# Reading a Helical Groove: Designing a Minibinder for FlgN

The target is the FlgN protein from Geobacteraceae, or possibly one domain of it. FlgN proteins are chaperones that serve flagellar assembly. The binder is a 71-residue minibinder built from three helices, and it covers a long, mostly helical surface.

Target sequence: MADSIPELIMALSEKGSMMDELLKLLEEEHRLIVKLDTANLETQMGKTRELFVRLERSGNLSRQLMKQLAAELGLPEAAGLSPLLPKVALPHRKTLMELQRKLLETGAALDHLMAFNRELLYGALRTVNRSLEFFGHLFSRSTTYGKAGQMLGAAPHARIICKEI

One stretch of that surface is a greasy strip along a single target helix: L121, L125, V128, L132, F135 and F139. A second stretch gathers around M45, F52, L103, L110 and M114. Charged residues, among them K15, E29, R63, D111 and R118, are scattered between and around the oily patches. A binder therefore has to bury hydrophobic side chains while living with charged neighbours.

Everything said here about structure and binding is inferred by computation; none of it has been observed in an experiment.

Starting binder sequence: MSKEFEKEFKEAKKEFKRLKKEYKKNPNDYDKKKFDEWFELLDKFFDIFKAYFSAKKFALQYDLYEAAKKK

The predicted pose of the binder on its target:
């Protein structure tokens, strides 16, 4: 009984720490994509996958503890912490409110960064497709004229592709 | 993982392989250094896409986060 609130505080604090770590990993993934650092990206993706597994487990624990606390307080099971807070005594309520604020703030930042990285990946694929179309036209001209490679003489495609990422 | 993105990735990879084959037919018709650099760059992009799609890495990362966020 008395241990439900301290356990919940600990679980939410650990979840927050994992979410902060995930932010750092996703920021690094963004940088590695921009640099085209494929070897380090694969390693980084492994770290991110492991962290998601730990985060899933932490989320399950947090939900179980909130369900237990709701029952102890005579409240129906809820999707989050807000319905429970008015029934939690100080100083624990204050601690849980601050954890809630931080988790929501960090969660919003994660949503943004996940979307940002997804859009970067879509943008990279669009850039690749434009490059393939350009080279496809160049090979068609080569078939017709036999000199298409000389007209591609500068490496502007590499700069254009990197620029657009 | 978006099915539309995966479809576009597979189509791009198929076209890349086709262009490599066309290049090999008449390699002396082109500036070899510039085309080799170009193919190396595109290989890097496809390695990035592979890292995101291999063995459900991208889908797992995305789905697991969505499950965790709902809590």
């Amino acid at each position: 009984m008395a241990d439900s609130i301290p356990e919940l505080i600990m679980a939410l604090s650990e979840k927050g720490s994992m979410m902060d770590e995930l932010l750092k990993l996703l920021e690094e993934e963004h940088r590695l994509i921009v640099k085209l650092d494929t070897a380090n990206l694969e390693t980084q993706m492994g770290k991110t996958r492991e962290l998601f597994v730990r985060l899933e487990r932490s989320g399950n624990l947090s939900r179980q503890l909130m369900k237990q606390l709701a029952a102890e307080l005579g409240l129906p099971e809820a999707a989050g912490l807000s319905p429970l807070l008015p029934k939690v005594a100080l100083p624990h309520r204050k601690t849980l409110m601050e954890l809630q604020r931080k988790l929501l703030e960090t969660g919003a930042a994660l949503d943004h960064l996940m979307a940002f990285n997804r859009e970067l990946l879509y943008g990279a694929l669009r850039t690749v497709n434009r490059s393939l179309e350009f080279f496809g036209h160049l090979f068609s001209r080569s078939t017709t004229y036999g000199k298409a490679g000389q007209m591609l003489g500068a490496a502007p495609h590499a700069r254009i592709i990197c620029k657009e990422i | 993982m978006s099915k539309e993105f995966e479809k576009e990735f597979k189509e791009a990879k198929k076209e890349f392989k086709r262009l490599k084959k066309e290049y090999k037919k008449n390699p002396n018709d082109y500036d070899k250094k510039k085309f080799d650099e170009w193919f190396e760059l595109l290989d890097k992009f496809f390695d990035i896409f592979k890292a995101y799609f291999s063995a459900k890495k991208f889908a797992l990362q995305y789905d697991l986060y969505e499950a965790a966020k709902k809590k």

Each variant below is compared with the parent sequence, meaning the best design so far. The starting binder is the first parent.

## L19K

Problem: L19 sits on the binder's helix 1 and packs against the target's L132, F135, G136 and F139. I only have budget for variants that improve binding. Does L19K qualify?

Solution: It doesn't; predicted binding goes down. K19 keeps only F135, and the whole binder shifts in the model. A new salt bridge from binder D63 to the target's R63 doesn't make up for it. The likely reason is that a charged lysine is a poor substitute for leucine on such an oily patch. The parent stays as it was.

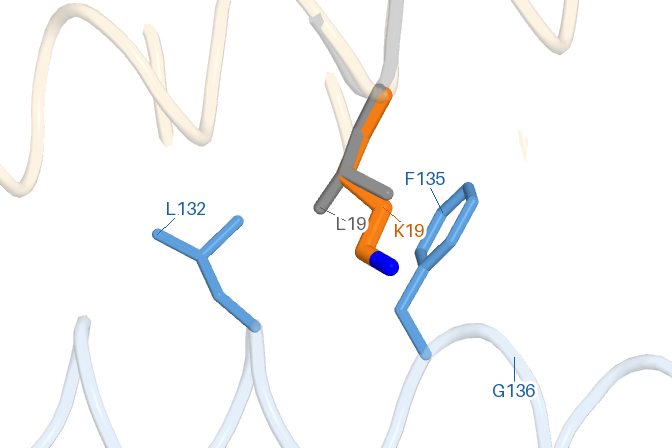
Close-up of L19K, with the old side chain in gray, the new one in orange and the target's L132, F135 and G136 in blue. The close-ups each come from a single predicted structure, whose polar contacts are dashed; a bond that most other predictions lack is treated as absent in the text.

## W38M + I48K + L64S

Problem: Two of these residues are on helix 2. W38 hydrogen-bonds to the target's S131 and packs on F135, while I48 packs on L36, T38 and L41. L64, on helix 3, packs on F52. Does the triple mutation give this binder better affinity for the target than the parent sequence has?

Solution: No, the predicted affinity is far poorer. The model no longer places this binder with any confidence, so there are no new contacts to read. All three mutations trim or replace hydrophobic side chains, and I48K adds a charge beside oily target residues, which probably hurts. The variant can't say which change does the most damage. The parent is kept.

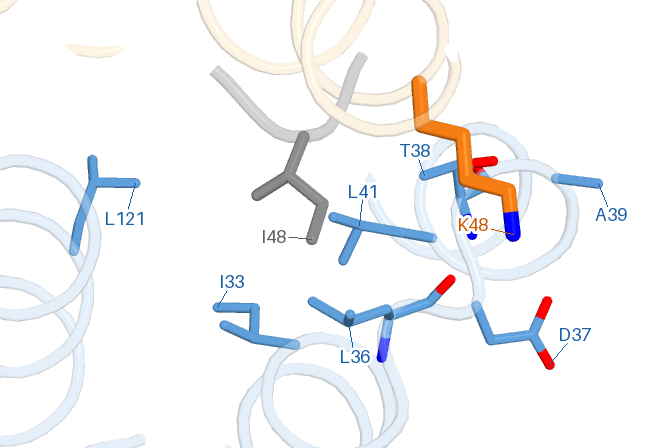
Close-up of I48K beside the target's I33, L36, T38 and L41.

## K71V

Problem: K71 is the binder's last residue, in the loose tail after helix 3, with only marginal contact with the target's M66 and A79. True or false: K71V would cost the binder some of its binding to the target.

Solution: False; it is predicted to gain binding. V71 packs on the target's L81, Q100 and L103. The backbones of binder residues A68 and K70 also pick up hydrogen bonds to K15, although W38 loses its bond to S131. Valine, being uncharged and hydrophobic, probably suits this spot better than lysine. K71V is carried forward into the new parent.

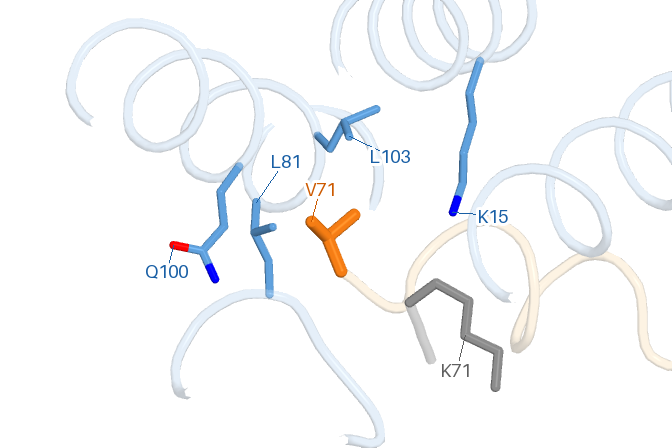
Close-up of K71V at the target's L81, Q100 and L103, with K15 nearby.

## I48V

Problem: In the current parent, I48 on helix 2 packs on the target's I33, L36, T38 and L41. I only have budget for variants that improve binding. Does I48V qualify?

Solution: It doesn't; predicted binding is flat. V48 still packs on I33, L36 and L41 and gives up only T38. Valine is slightly smaller but just as hydrophobic, which probably explains why so little changes. The parent stays.

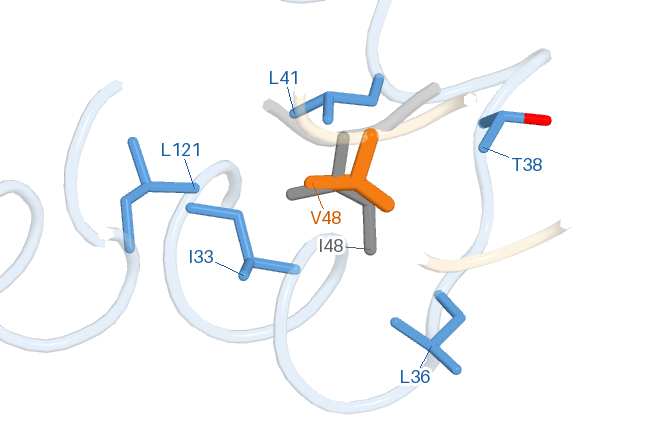
Close-up of I48V among the target's I33, L36, T38 and L41.

## Y52N + Y62E + V71A

Problem: Y52 on helix 2 packs on the target's M45 and L121. Y62 on helix 3 only grazes E56. V71 in the tail packs on L81, Q100 and L103. Does this combination give better affinity for the target than the parent sequence has?

Solution: No, the modelled affinity is about equal. N52 keeps L121 but loses M45, E62 has no lasting contact, and A71 holds only L103. The pose shifts, and W38 regains its hydrogen bond to S131, which may offset some of the loss. With three mutations together, their separate effects stay hidden. The parent is unchanged.

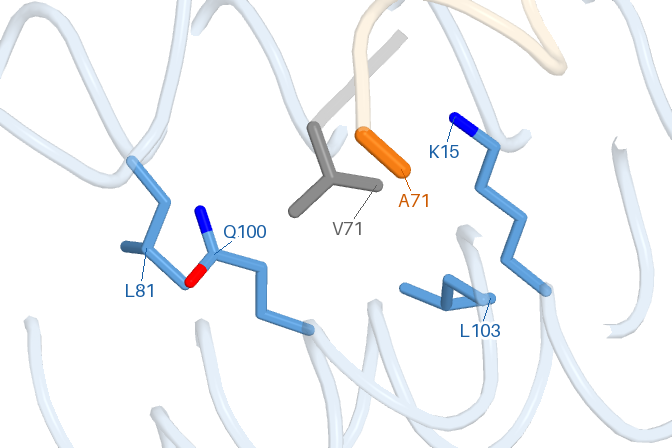
Close-up of V71A near the target's L81, Q100 and L103.

## A68Y

Problem: A68 lies near the end of helix 3. It packs on the target's L55, and its backbone hydrogen-bonds to K15. True or false: A68Y would cost the binder some of its binding to the target.

Solution: False; binding is predicted to hold steady. Y68 reaches M19 and G107 instead. In exchange, the backbone bonds from positions 68 and 70 to K15 disappear, as does Y65's hydrogen bond to D111. The larger side chain's new packing perhaps just pays for what is lost. The parent carries on.

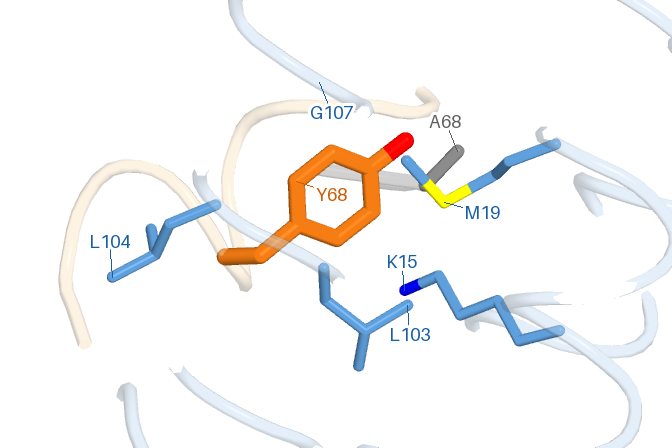
Close-up of A68Y near the target's M19 and G107, with K15, L103 and L104 also drawn.

## W38H + L42I + Y65R

Problem: On helix 2, W38 packs on the target's F135 and L42 packs on V128. On helix 3, Y65 packs on L110, D111 and M114, and hydrogen-bonds to D111 and to the backbone of G107. I only have budget for variants that improve binding. Does this trio qualify?

Solution: It doesn't; predicted binding is flat. H38 still packs on F135, I42 makes only fleeting contacts, and R65 has no steady partner at all. Binder residues F39 and Y62 gain some packing, but the contacts don't really explain why losing so much at position 65 costs so little. The parent stays.

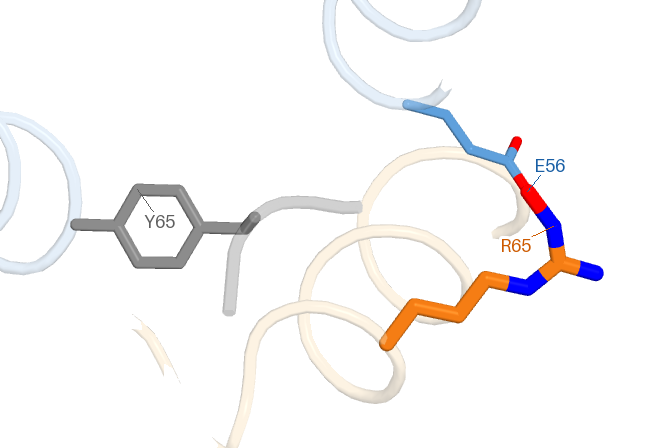
Close-up of Y65R, with the target's E56 the only target residue drawn.

## M1R

Problem: M1, at the binder's loose start, packs on the target's Y122. Does M1R give this binder better affinity for the target than the parent sequence has?

Solution: No, the computed affinity is about equal. R1 merely brushes Y122, while W38 gains packing on A155. A single contact at a chain end probably contributes little here. The parent is retained.

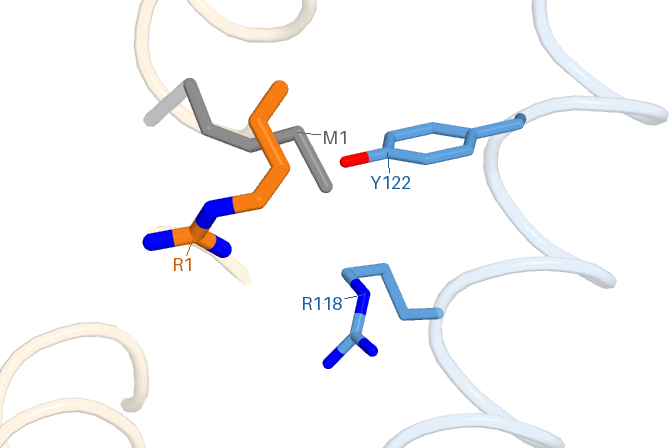
Close-up of M1R beside the target's Y122 and R118.

## L42F

Problem: L42 sits mid-helix 2 and packs on the target's V128. True or false: L42F would cost the binder some of its binding to the target.

Solution: True, some binding is predicted to be lost. That is surprising at first, because F42 touches more of the target: V128, S131, L132 and I161. But F49 loses V128, L64 loses F52, and Y65 loses its hydrogen bond to D111. The bulkier ring may disturb its surroundings more than it helps. The parent is kept.

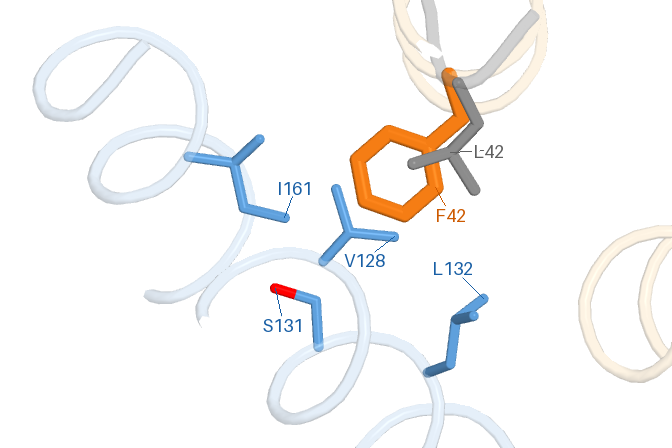
Close-up of L42F among the target's V128, S131, L132 and I161.

## D29N + F49Y + K56E

Problem: D29, in the loop after helix 1, shares a backbone-to-backbone hydrogen bond with the target's G146. F49 on helix 2 packs on L121, A124, L125 and V128. K56, in the next loop, sits near R118, a residue of like charge. I only have budget for variants that improve binding. Does this set qualify?

Solution: It doesn't; predicted binding is flat. E56 forms a salt bridge with R118, as opposite charges should, but Y49 loses all steady contact and N29 loses the bond to G146. Gains and losses may cancel, though the variant can't assign them. The parent stays.

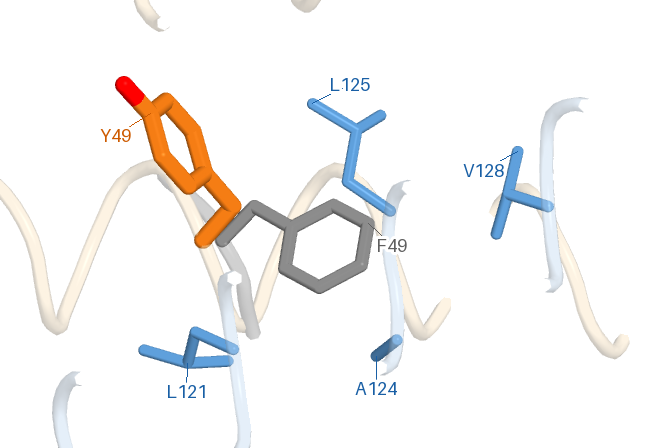
Close-up of F49Y near the target's L121, A124, L125 and V128.

## A59G

Problem: A59 is on helix 3 and has no steady contact with the target. Does A59G give better affinity for the target than the parent sequence has?

Solution: No, the expected affinity is about equal. G59 touches nothing either, which fits the flat result. Binder residue Y52 does gain a hydrogen bond to the target's E29, with no visible benefit. The parent is unchanged.

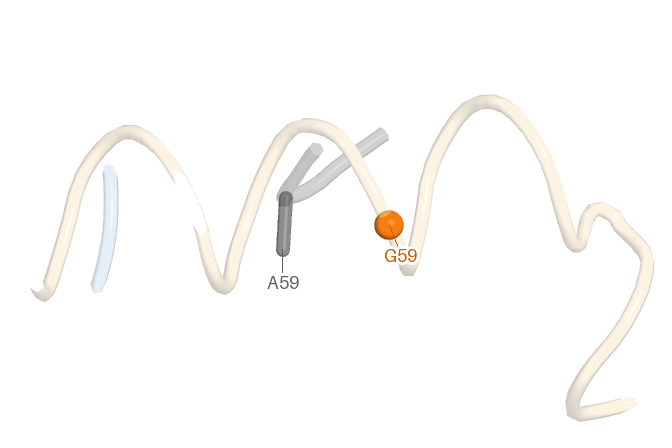
Close-up of A59G, where no target residue is near enough to be drawn.

## A55Q

Problem: A55, at the end of helix 2, packs on the target's M45. True or false: A55Q would cost the binder some of its binding to the target.

Solution: False; it is predicted to gain binding. Q55 keeps its packing on M45 and adds a side-chain hydrogen bond to that residue's backbone. Glutamine is longer than alanine and polar, so it can plausibly do both jobs. A55Q joins K71V in the new parent.

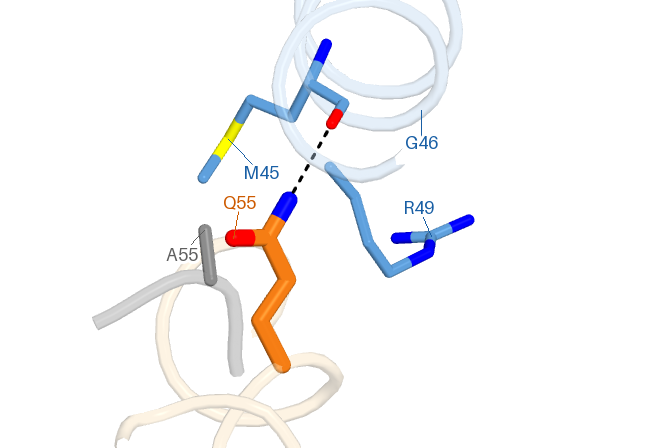
Close-up of A55Q at the target's M45, with G46 and R49 nearby.

## A51L + A68I + K70E

Problem: A51 on helix 2 hardly meets the target's M45. A68 on helix 3 packs on L55, and its backbone hydrogen-bonds to K15. K70 in the tail makes a similar backbone bond to K15. I only have budget for variants that improve binding. Does this trio qualify?

Solution: It qualifies; predicted binding goes up. L51 packs on L41 and E42, I68 packs on M19, G107 and L110, and E70 forms a salt bridge with R63. Larger hydrophobic side chains and a well-matched charge are the likely reasons, but the credit belongs to the set. All three mutations are carried forward with K71V and A55Q.

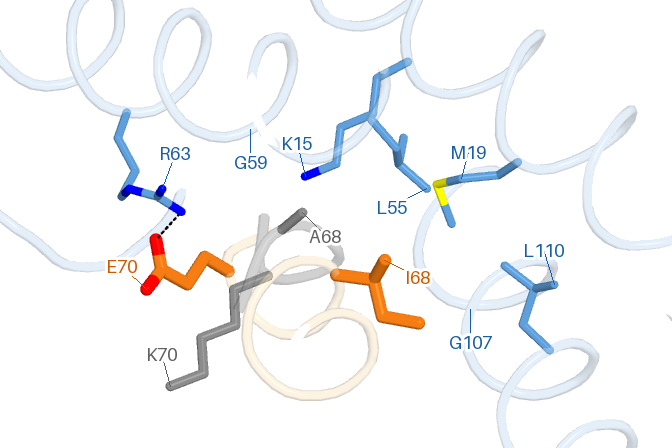
Close-up of A68I and K70E among the target's M19, R63, G107 and L110.

## Y65W

Problem: In this parent, Y65 on helix 3 packs on the target's D111. Does Y65W give better affinity for the target than the parent sequence has?

Solution: No, the predicted affinity is about equal. W65 reaches far more, packing on M19, F52, G107, L110 and M114 and hydrogen-bonding to D111. Meanwhile binder K57 loses its salt bridge with E29 and its packing on M45 and F52, which may balance the gain. The parent stays.

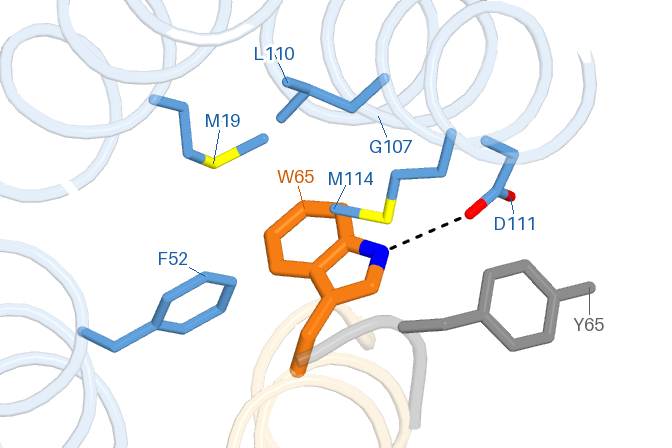
Close-up of Y65W among the target's M19, F52, L110, D111 and M114.

## D47K

Problem: D47 on helix 2 packs on the target's T38. True or false: D47K would cost the binder some of its binding to the target.

Solution: False; binding is predicted to be retained. K47 packs on T38 just as D47 does. Threonine carries no charge, so it probably has little preference between the two. The parent is kept.

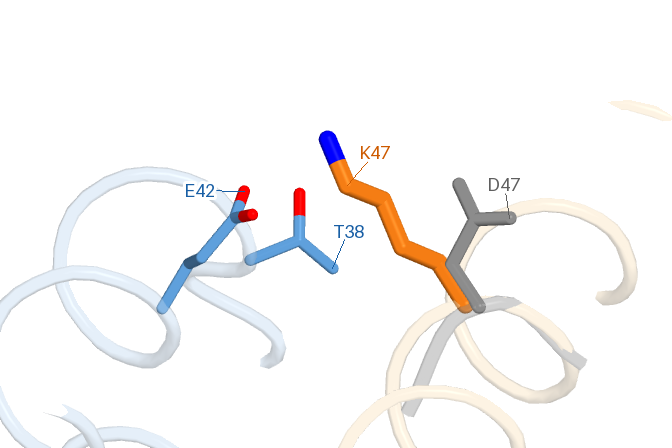
Close-up of D47K beside the target's T38 and E42.

## A12M + W38M + Y52R

Problem: A12 on helix 1 lightly touches the target's L125, V128, N129 and L132. On helix 2, W38 hydrogen-bonds to S131 and packs on S131, L132 and F135, while Y52 hydrogen-bonds to E29 and packs on I33, M45 and L121. I only have budget for variants that improve binding. Does this set qualify?

Solution: It doesn't; predicted binding goes down. M12 packs more firmly, and R52 forms a salt bridge with E29. But M38 keeps only F135, R52 loses I33, and contacts from M1 and F5 fade too. Methionine can't replace all that tryptophan does here, which may matter, but the blame can't be divided. The parent stays.

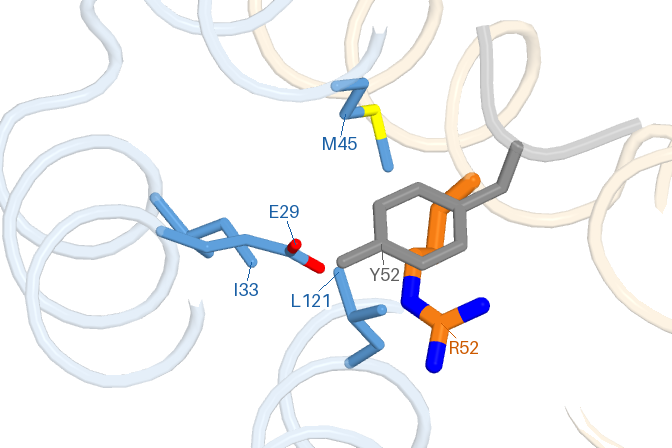
Close-up of Y52R near the target's E29, I33, M45 and L121.

## M1V + F46I + Y65N

Problem: M1 packs on the target's Y122, and its backbone hydrogen-bonds there. F46 on helix 2 packs on V128, and Y65 on helix 3 packs on D111. Does this combination give better affinity for the target than the parent sequence has?

Solution: No, the predicted affinity is poorer. V1 only skims Y122, I46 has no steady contact, and N65 swaps packing on D111 for a hydrogen bond. F49 also loses V128. The shared loss of packing is a reasonable suspect, though no single mutation can be singled out. The parent remains.

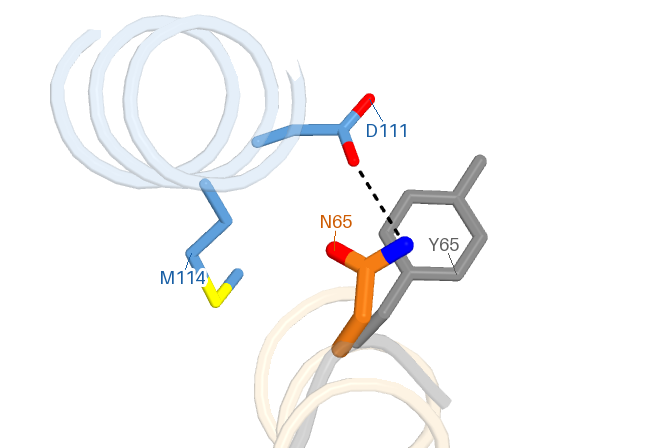
Close-up of Y65N near the target's D111 and M114.

## The design that comes out ahead

The best design overall carries K71V, A55Q, A51L, A68I and K70E. It is predicted to bind far better than the starting binder, and its interface is modelled with confidence.

Final binder sequence: MSKEFEKEFKEAKKEFKRLKKEYKKNPNDYDKKKFDEWFELLDKFFDIFKLYFSQKKFALQYDLYEAIKEV

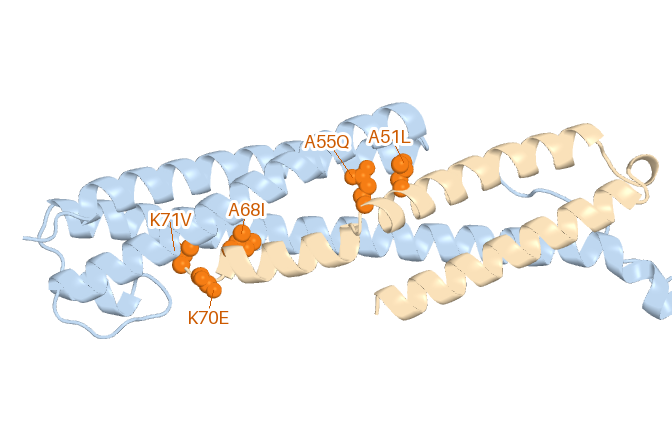
The whole final complex, with the target in pale blue, the binder in pale orange, and the side chains that differ from the start as orange spheres.

## What this target wants from a binder

The predictions favor a hydrophobic core laid along the target's oily helix. In the final model, binder residues F5, F16, L19, F35, W38, L42, F45, F46 and F49 do most of that work. Position 19 has the clearest evidence: lysine alone, in place of leucine, weakens predicted binding. At 42, leucine is favored over the bulkier phenylalanine, so more contacts don't guarantee a better binder. At 48, valine serves about as well as isoleucine, while lysine appears only in a variant that fares far worse alongside two other changes.

Around the edges, precise matches seem to pay. Position 55 favors glutamine, which can both pack on M45 and hydrogen-bond to its backbone. Position 71 favors valine over lysine. Leucine at 51, isoleucine at 68 and glutamate at 70 help as a group, with the glutamate facing the target's R63; their separate shares are unknown.

Other positions look forgiving. Arginine at 1, glycine at 59, lysine at 47 and tryptophan at 65 each leave predicted binding about level when tried alone. Tryptophan at 38 deserves caution: both variants with methionine there do worse, yet one with histidine holds level, and all three carry other mutations.

What the predictions advise against is a charge placed on the oily strip, extra bulk where the fit is already good, and several hydrophobic contacts given up at once.